Mutating a minibinder against a cyanobacterial DUF2442 protein

The target was a DUF2442 domain-containing protein from Cyanobacterium, or possibly one domain of it. Its binding site spanned strands, loops and a helical stretch, with exposed backbone lying among acidic and basic side chains.

Target sequence: MSILVDLRVKNVIIDDDDLAVEIMNGRTIKAPLACFPRLFNVSKQQLNNWQICGRGYGIHWEEIDEDISVEGLLRGAISPDYKKQ

Starting minibinder, 72 residues: PSKAEIEAQLSQIEAQAKKGKRGPLLALVEVADMLGLESIKEQILRDIQSAHDKKRIQLKHVSELREELAKQ

A model of the two together, with the target as the first chain:
Amino acid sequence: MSILVDLRVKNVIIDDDDLAVEIMNGRTIKAPLACFPRLFNVSKQQLNNWQICGRGYGIHWEEIDEDISVEGLLRGAISPDYKKQ
Amino acid sequence: PSKAEIEAQLSQIEAQAKKGKRGPLLALVEVADMLGLESIKEQILRDIQSAHDKKRIQLKHVSELREELAKQ
């Protein structure tokens, strides 16, 4: 196992349309907010009130009651709450 | 942390799961990691973005981790 591979969250950056998650290994994973209905439908203030959880492998939004894992982001998984039109 | 402290942590997580909160999954990742249960930890991380019935899945993992803790 490479000791240089660190998949823990370093930072979360949110703009109008996207969630960008910076990983400790230097990579950034970007996903559309629309793929996460609970994140898409709240204010930017609420979105910025995140915390790193799960020993660094997840992000928790207490006000929204939503979570994302680095595993899911790397896999390209969208929220199970997402509904097709 | 002691066995009793981990049991208290699981009970607190269980109470939150029964209220329908989603945060227990990431809290359970921390417990699995403390117990060295890598397979269970990976399974919980996967459930965050794939499980539709999070309350049931959270309570399943609480029970699973209690069983593993009792073996120690």

At the start, the binder's second helix lay against target C53, G54 and R55, while its third helix met the target's stretch from D67 to A77. A binder loop reached target D65, E66 and D81.

Nothing was measured: all structures were predicted, and each effect was judged by comparing computed interfaces. Every mutant was made from, and compared with, the best design so far, called the working design. Residues belong to the binder unless marked as the target's.

1. M34Q/L45A changed a second-helix methionine that grazed target R55 and a third-helix leucine that rested on target Y57 and S69, with a backbone hydrogen bond to the latter. Predicted binding was greatly reduced. The binder could no longer be placed with confidence. Lost leucine packing was a plausible cause, although the two mutations were not separated.

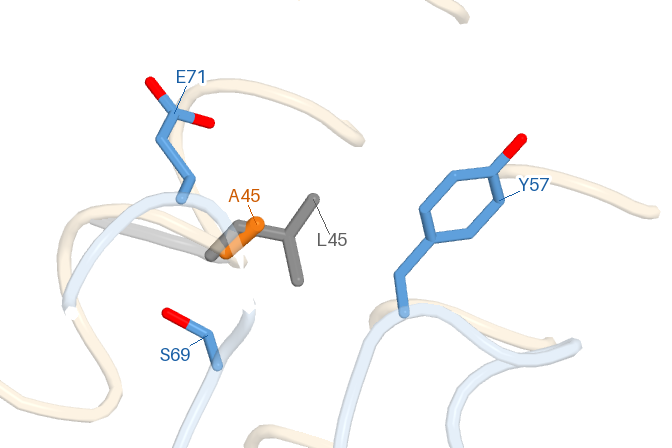
L45A is shown with the old side chain in gray, the new one in orange, and target Y57, S69 and E71 in blue. These views use one predicted model apiece and draw its polar contacts as dashes; some don't hold up in repeat predictions, and the text doesn't count them.

2. D33P/R46L replaced two salt-bridging residues: D33 paired with target R55, and R46 paired with target E71 while lying near target R75. By the model, this mutant was less likely to bind. Both new residues touched the same partners without the bridges, and K21 gained contact with target D65. The missing charge pairs, or proline's strain on the second helix, may have been responsible.

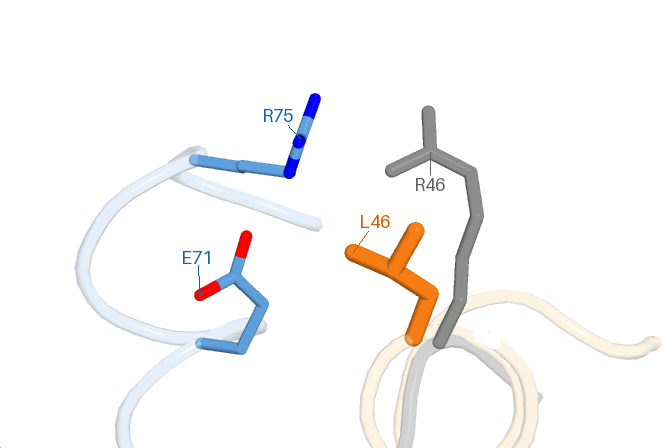
R46L is shown beside target E71 and R75.

3. R22A shortened a loop arginine that formed salt bridges with target E66 and D81, lay against target R38 and D65, and hydrogen-bonded to the latter through its backbone. Predicted binding fell sharply. Alanine kept only the packing against target D65, and R46 lost its bridge to target E71. Arginine's pairing with this acidic patch apparently outweighed any repulsion from target R38.

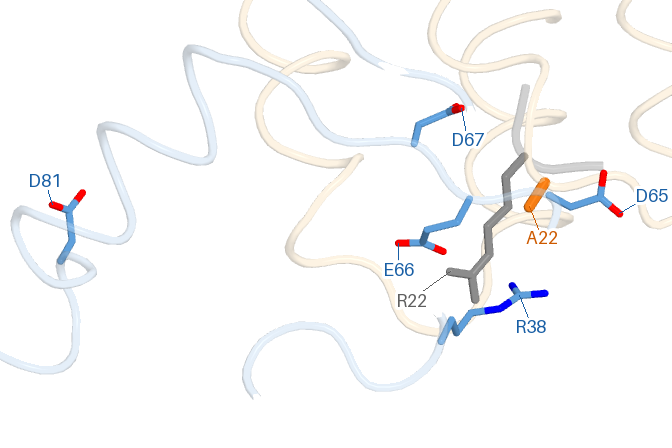
R22A is shown among target R38, D65, E66, D67 and D81.

4. R46H altered the third-helix arginine that sat between an opposite charge, target E71, and a like charge, target R75. Predicted binding improved, and this became the working design. Histidine hydrogen-bonded to both residues and added a backbone bond to target R75. Elsewhere, L26 gained contact with target H60, and Q49 lost a bond to target S69. A mostly neutral, polar ring probably suited the mixed charges better than arginine did.

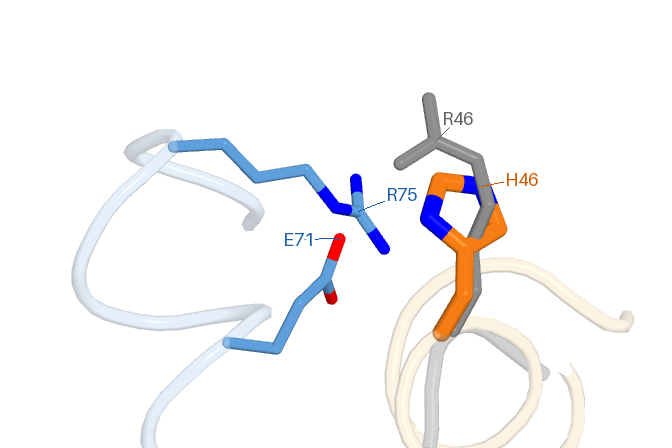
R46H is shown with target E71 and R75.

5. S50Q lengthened a third-helix serine that only brushed target R75 and P80. The model made this mutant less likely to bind. Glutamine touched the same residues just as lightly, so the contacts did not explain the loss.

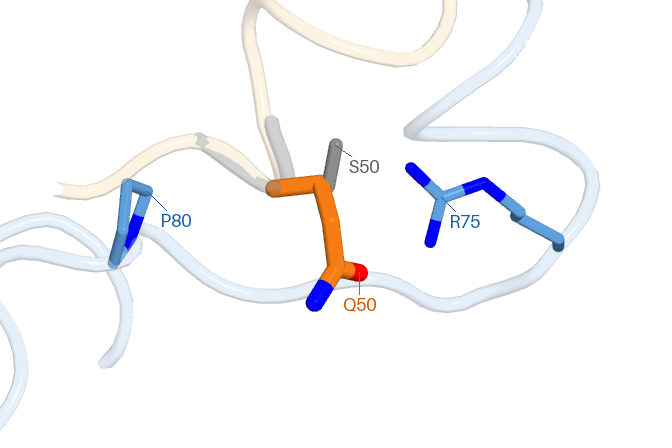
S50Q is shown near target R75 and P80.

6. Q49A trimmed a third-helix glutamine that lay against target I68 and G72, hydrogen-bonded to the backbone of target S69 and A77, and bonded to target R75 through its own backbone. A large reduction in predicted binding followed. Alanine made only glancing contacts, and H46 lost its backbone bond to target R75. Glutamine's reach and amide group seemed to fasten this helix to the target's main chain.

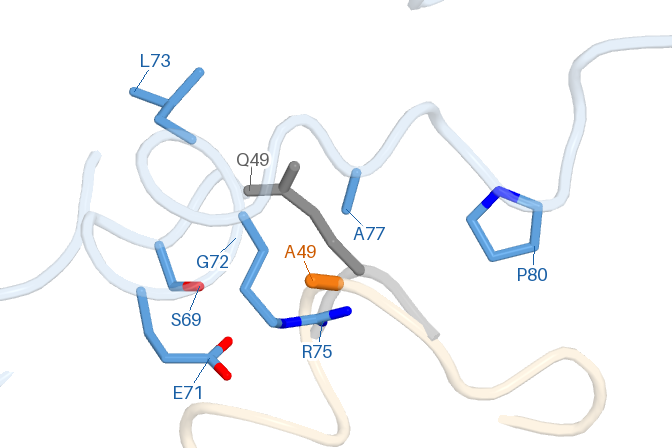
Q49A is shown amid target S69, G72, R75 and A77.

7. L26E/K41G changed a second-helix leucine nestled against target C53, G54, G58, H60 and D67, and a third-helix lysine that skimmed target Y57. The mutant was far less likely to bind, by the model, and no reliable placement emerged. Burying a carboxylate beside target D67 could have been costly, but glycine might also have loosened the third helix.

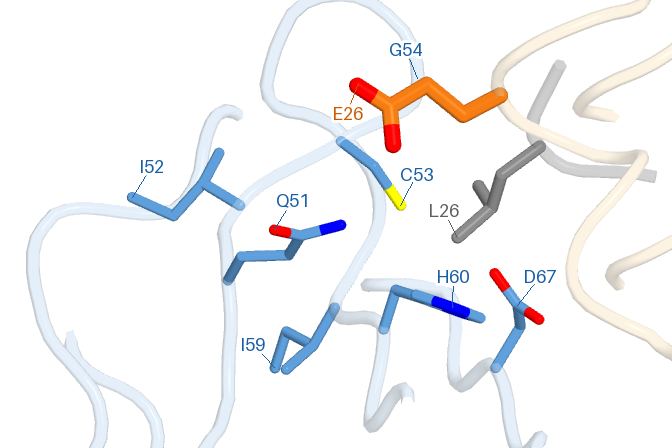
L26E is shown with target C53, G54, I59, H60 and D67.

8. M34D/H52E put acids in place of the methionine at the fringe of target R55 and a loop histidine resting on target P80. Predicted binding was improved, and both mutations were carried forward. D34 formed a salt bridge with target R55, while E52 made a backbone hydrogen bond to target K84. Another acid beside that arginine was a plausible benefit, though neither mutation was tested alone.

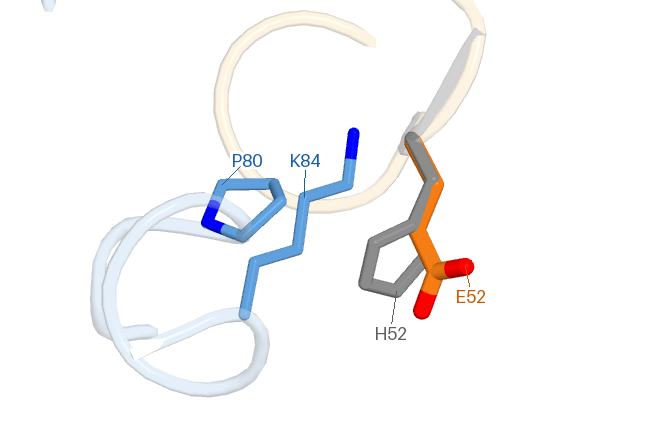
H52E is shown beside target P80 and K84.

9. P24Q/S39G changed a loop proline and a third-helix serine, neither in steady contact with the target. The model rated the pair more likely to bind, and both joined the working design. Q24 only grazed target D67, and G39 still had no steady partner. However, K21 gained a salt bridge with target E62, and G23 and L25 gained backbone bonds to target H60 and D67, respectively, while Q49 lost its packing against target I68. Removing proline may have let the loop settle, although a contribution from G39 could not be excluded.

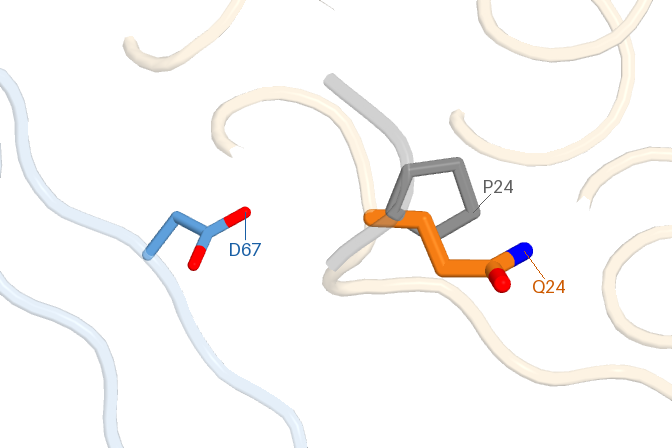
P24Q is shown near target D67.

10. E30Q/L45Y altered a second-helix glutamate that touched target G54 and R55 and bonded to the former's backbone, along with the leucine on target Y57 and S69. Predicted binding was essentially unchanged, and the mutant was not kept. Both replacements preserved those contacts, and Y45 added a bond to the backbone of target G54. That gain may have been offset as K41 lost contact with target Y57 and Q49 lost its backbone bond to target R75.

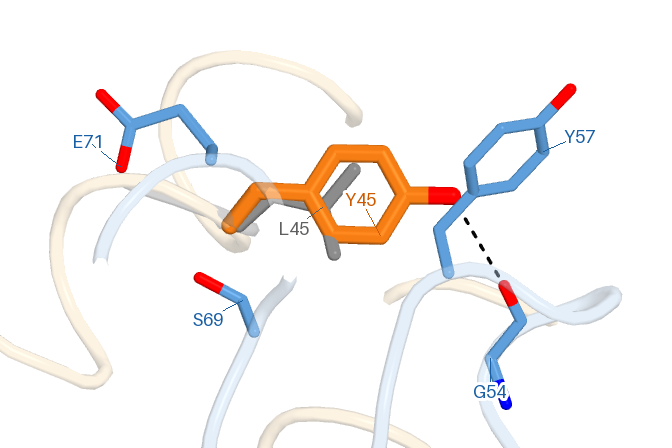
L45Y is shown among target G54, Y57, S69 and E71.

11. K21R/H46Y exchanged the loop lysine paired with target E62 and the histidine bonded to target E71 and R75. By the model, binding was about as likely as before, so the working design stood. R21 bridged both target E62 and D65, while Y46 kept the packing and backbone bond but lost the side-chain hydrogen bonds. L45's packing against target S69 and Q49's bond to target R75 also disappeared. Gains and losses may have cancelled.

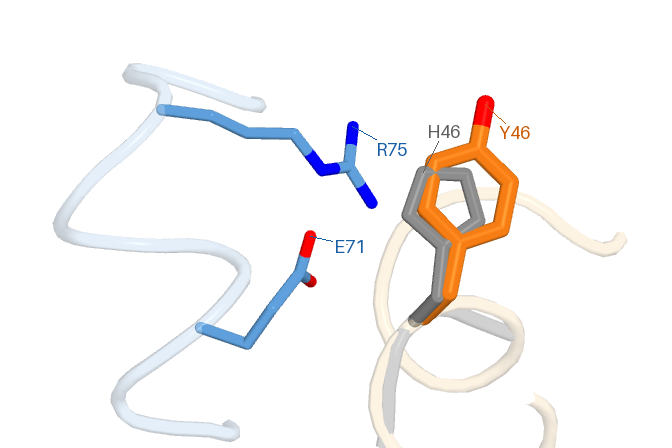
H46Y is shown with target E71 and R75.

12. S50F placed an aromatic ring where serine had lightly touched target R75 and P80. Predicted binding was reduced. Phenylalanine settled against target R75 and A77, but H46 lost its hydrogen bonds to target R75 and traded packing against target E71 for a backbone bond. The added bulk seemed to disturb a more useful neighbor.

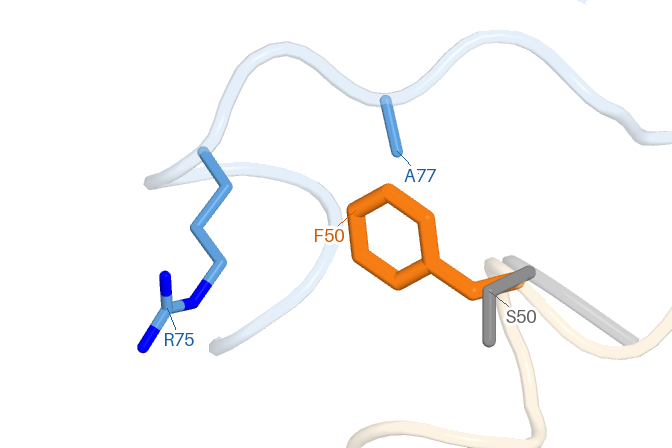
S50F is shown beside target R75 and A77.

13. H46F/K54R replaced the histidine linking target E71 and R75 and a fourth-helix lysine that brushed target P80. This mutant was less likely to bind, by the model. F46 kept the packing without side-chain hydrogen bonds, and R54 merely skimmed target E66 and D67. S50 gained a bond to target R75, but G23, L45 and Q49 each lost a contact. A nonpolar ring may have suited this charged spot poorly, though K54R could have shared the blame.

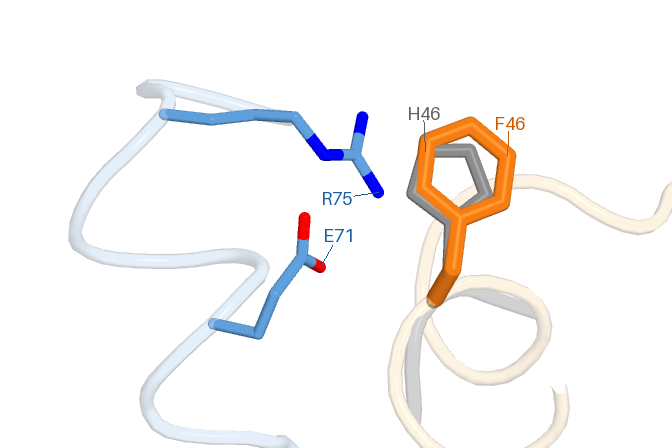
H46F is shown with target E71 and R75.

14. G23S/E30D changed the loop glycine whose backbone bonded to target H60 and D65, and the glutamate bonded to the backbone of target G54. Predicted binding stayed about level, and neither mutation was kept. S23 added a side-chain bond to target D65 but let go of target H60, while D30 shifted to target R55 with a hydrogen bond and a salt bridge. L25 and L26 lost their backbone bonds to target D67, perhaps balancing the gains.

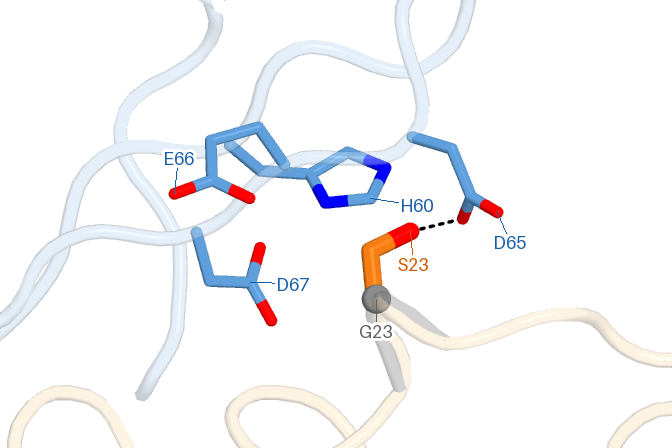
G23S is shown among target H60, D65, E66 and D67.

15. G23R/H46Y enlarged both the glycine bonded to target H60 and D65 and the histidine bonded to target E71 and R75. Predicted binding dropped steeply. R23 bridged to target E62, but K21 lost that partner, R22 lost packing against target D65, and the backbone bonds from positions 23 and 25 to target H60 and D67 vanished. Y46 again lacked side-chain hydrogen bonds. Since H46Y had been tolerated alongside K21R, crowding of the loop by R23 was the likelier cause.

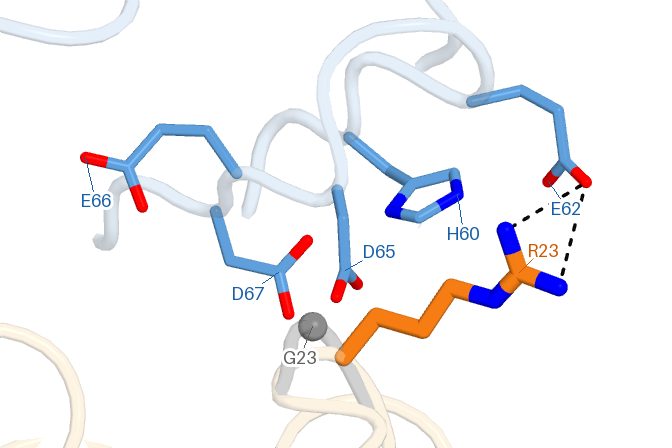
G23R is shown amid target H60, E62, D65, E66 and D67.

16. E30H substituted a ring for the glutamate that lay against target G54 and R55 and bonded to the former's backbone. The model found binding much less likely. The binder shifted position, H30 had no steady partner, and K21, R22 and G23 all lost contacts. Glutamine and aspartate had been tolerated here in paired mutants, so histidine's shape seemed a better explanation than lost charge alone.

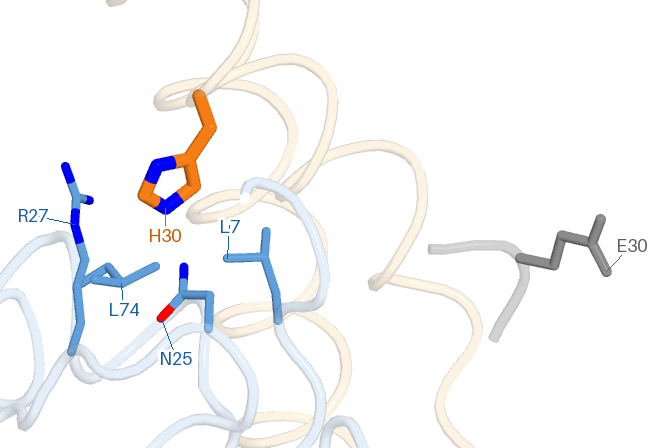
E30H is shown with the old binder laid onto the new pose, along with target L7, N25, R27 and L74.

17. D34Y/I48L changed the aspartate paired with target R55 and a third-helix isoleucine lying on target D67, I68 and S69. The result was reduced predicted binding. Y34 made no lasting contact, and L48 no longer reached target I68. Q49 picked up that contact but lost its backbone bond to target R75. Either the missing salt bridge or the altered packing could have accounted for the decline.

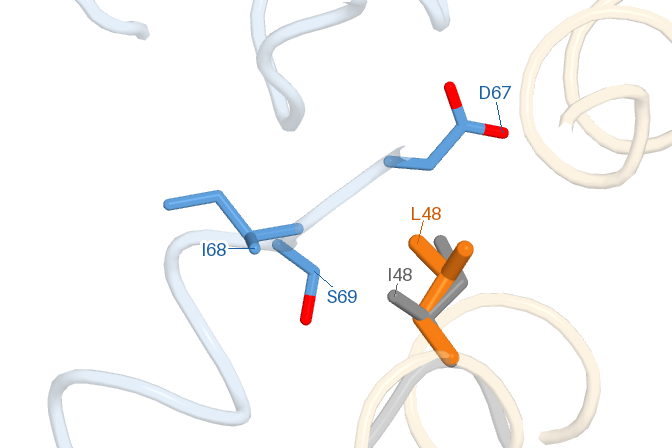
I48L is shown beside target D67, I68 and S69.

The best design overall was mutant 9, which carried P24Q/M34D/S39G/R46H/H52E. Its predicted binding was greatly improved over the start, and its interface was modelled with confidence.

Final sequence: PSKAEIEAQLSQIEAQAKKGKRGQLLALVEVADDLGLEGIKEQILHDIQSAEDKKRIQLKHVSELREELAKQ

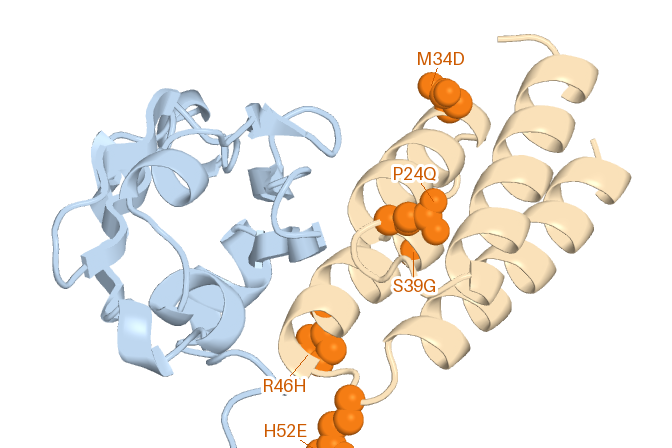
The whole final complex is shown with the target in pale blue, the binder in pale orange, and side chains that differ from the start as orange spheres.

The predictions favored a binder that held this target with a loop and two helices. Single mutations gave the clearest evidence, supporting arginine at binder position 22 for target E66 and D81, glutamine at 49 for the target's exposed backbone, and histidine at 46 between target E71 and R75. Paired mutations suggested, less firmly, leucine at 26, a large hydrophobic side chain at 45, isoleucine at 48, and acids at 33 and 34 around target R55. Position 30 appeared to need an acid or amide able to bond to the target's backbone. The loop fared best with a basic residue at 21, a small one at 23 and possibly no proline at 24, so that the binder's main chain could meet target H60, D65 and D67.

The predictions disfavored alanine at binder positions 22 and 49, histidine at 30, and glutamine or phenylalanine in place of S50. Charge at 26, bulk at 23 and proline at 33 were also suspect. Throughout, a new contact was of little predicted value when it cost neighboring residues their hydrogen bonds.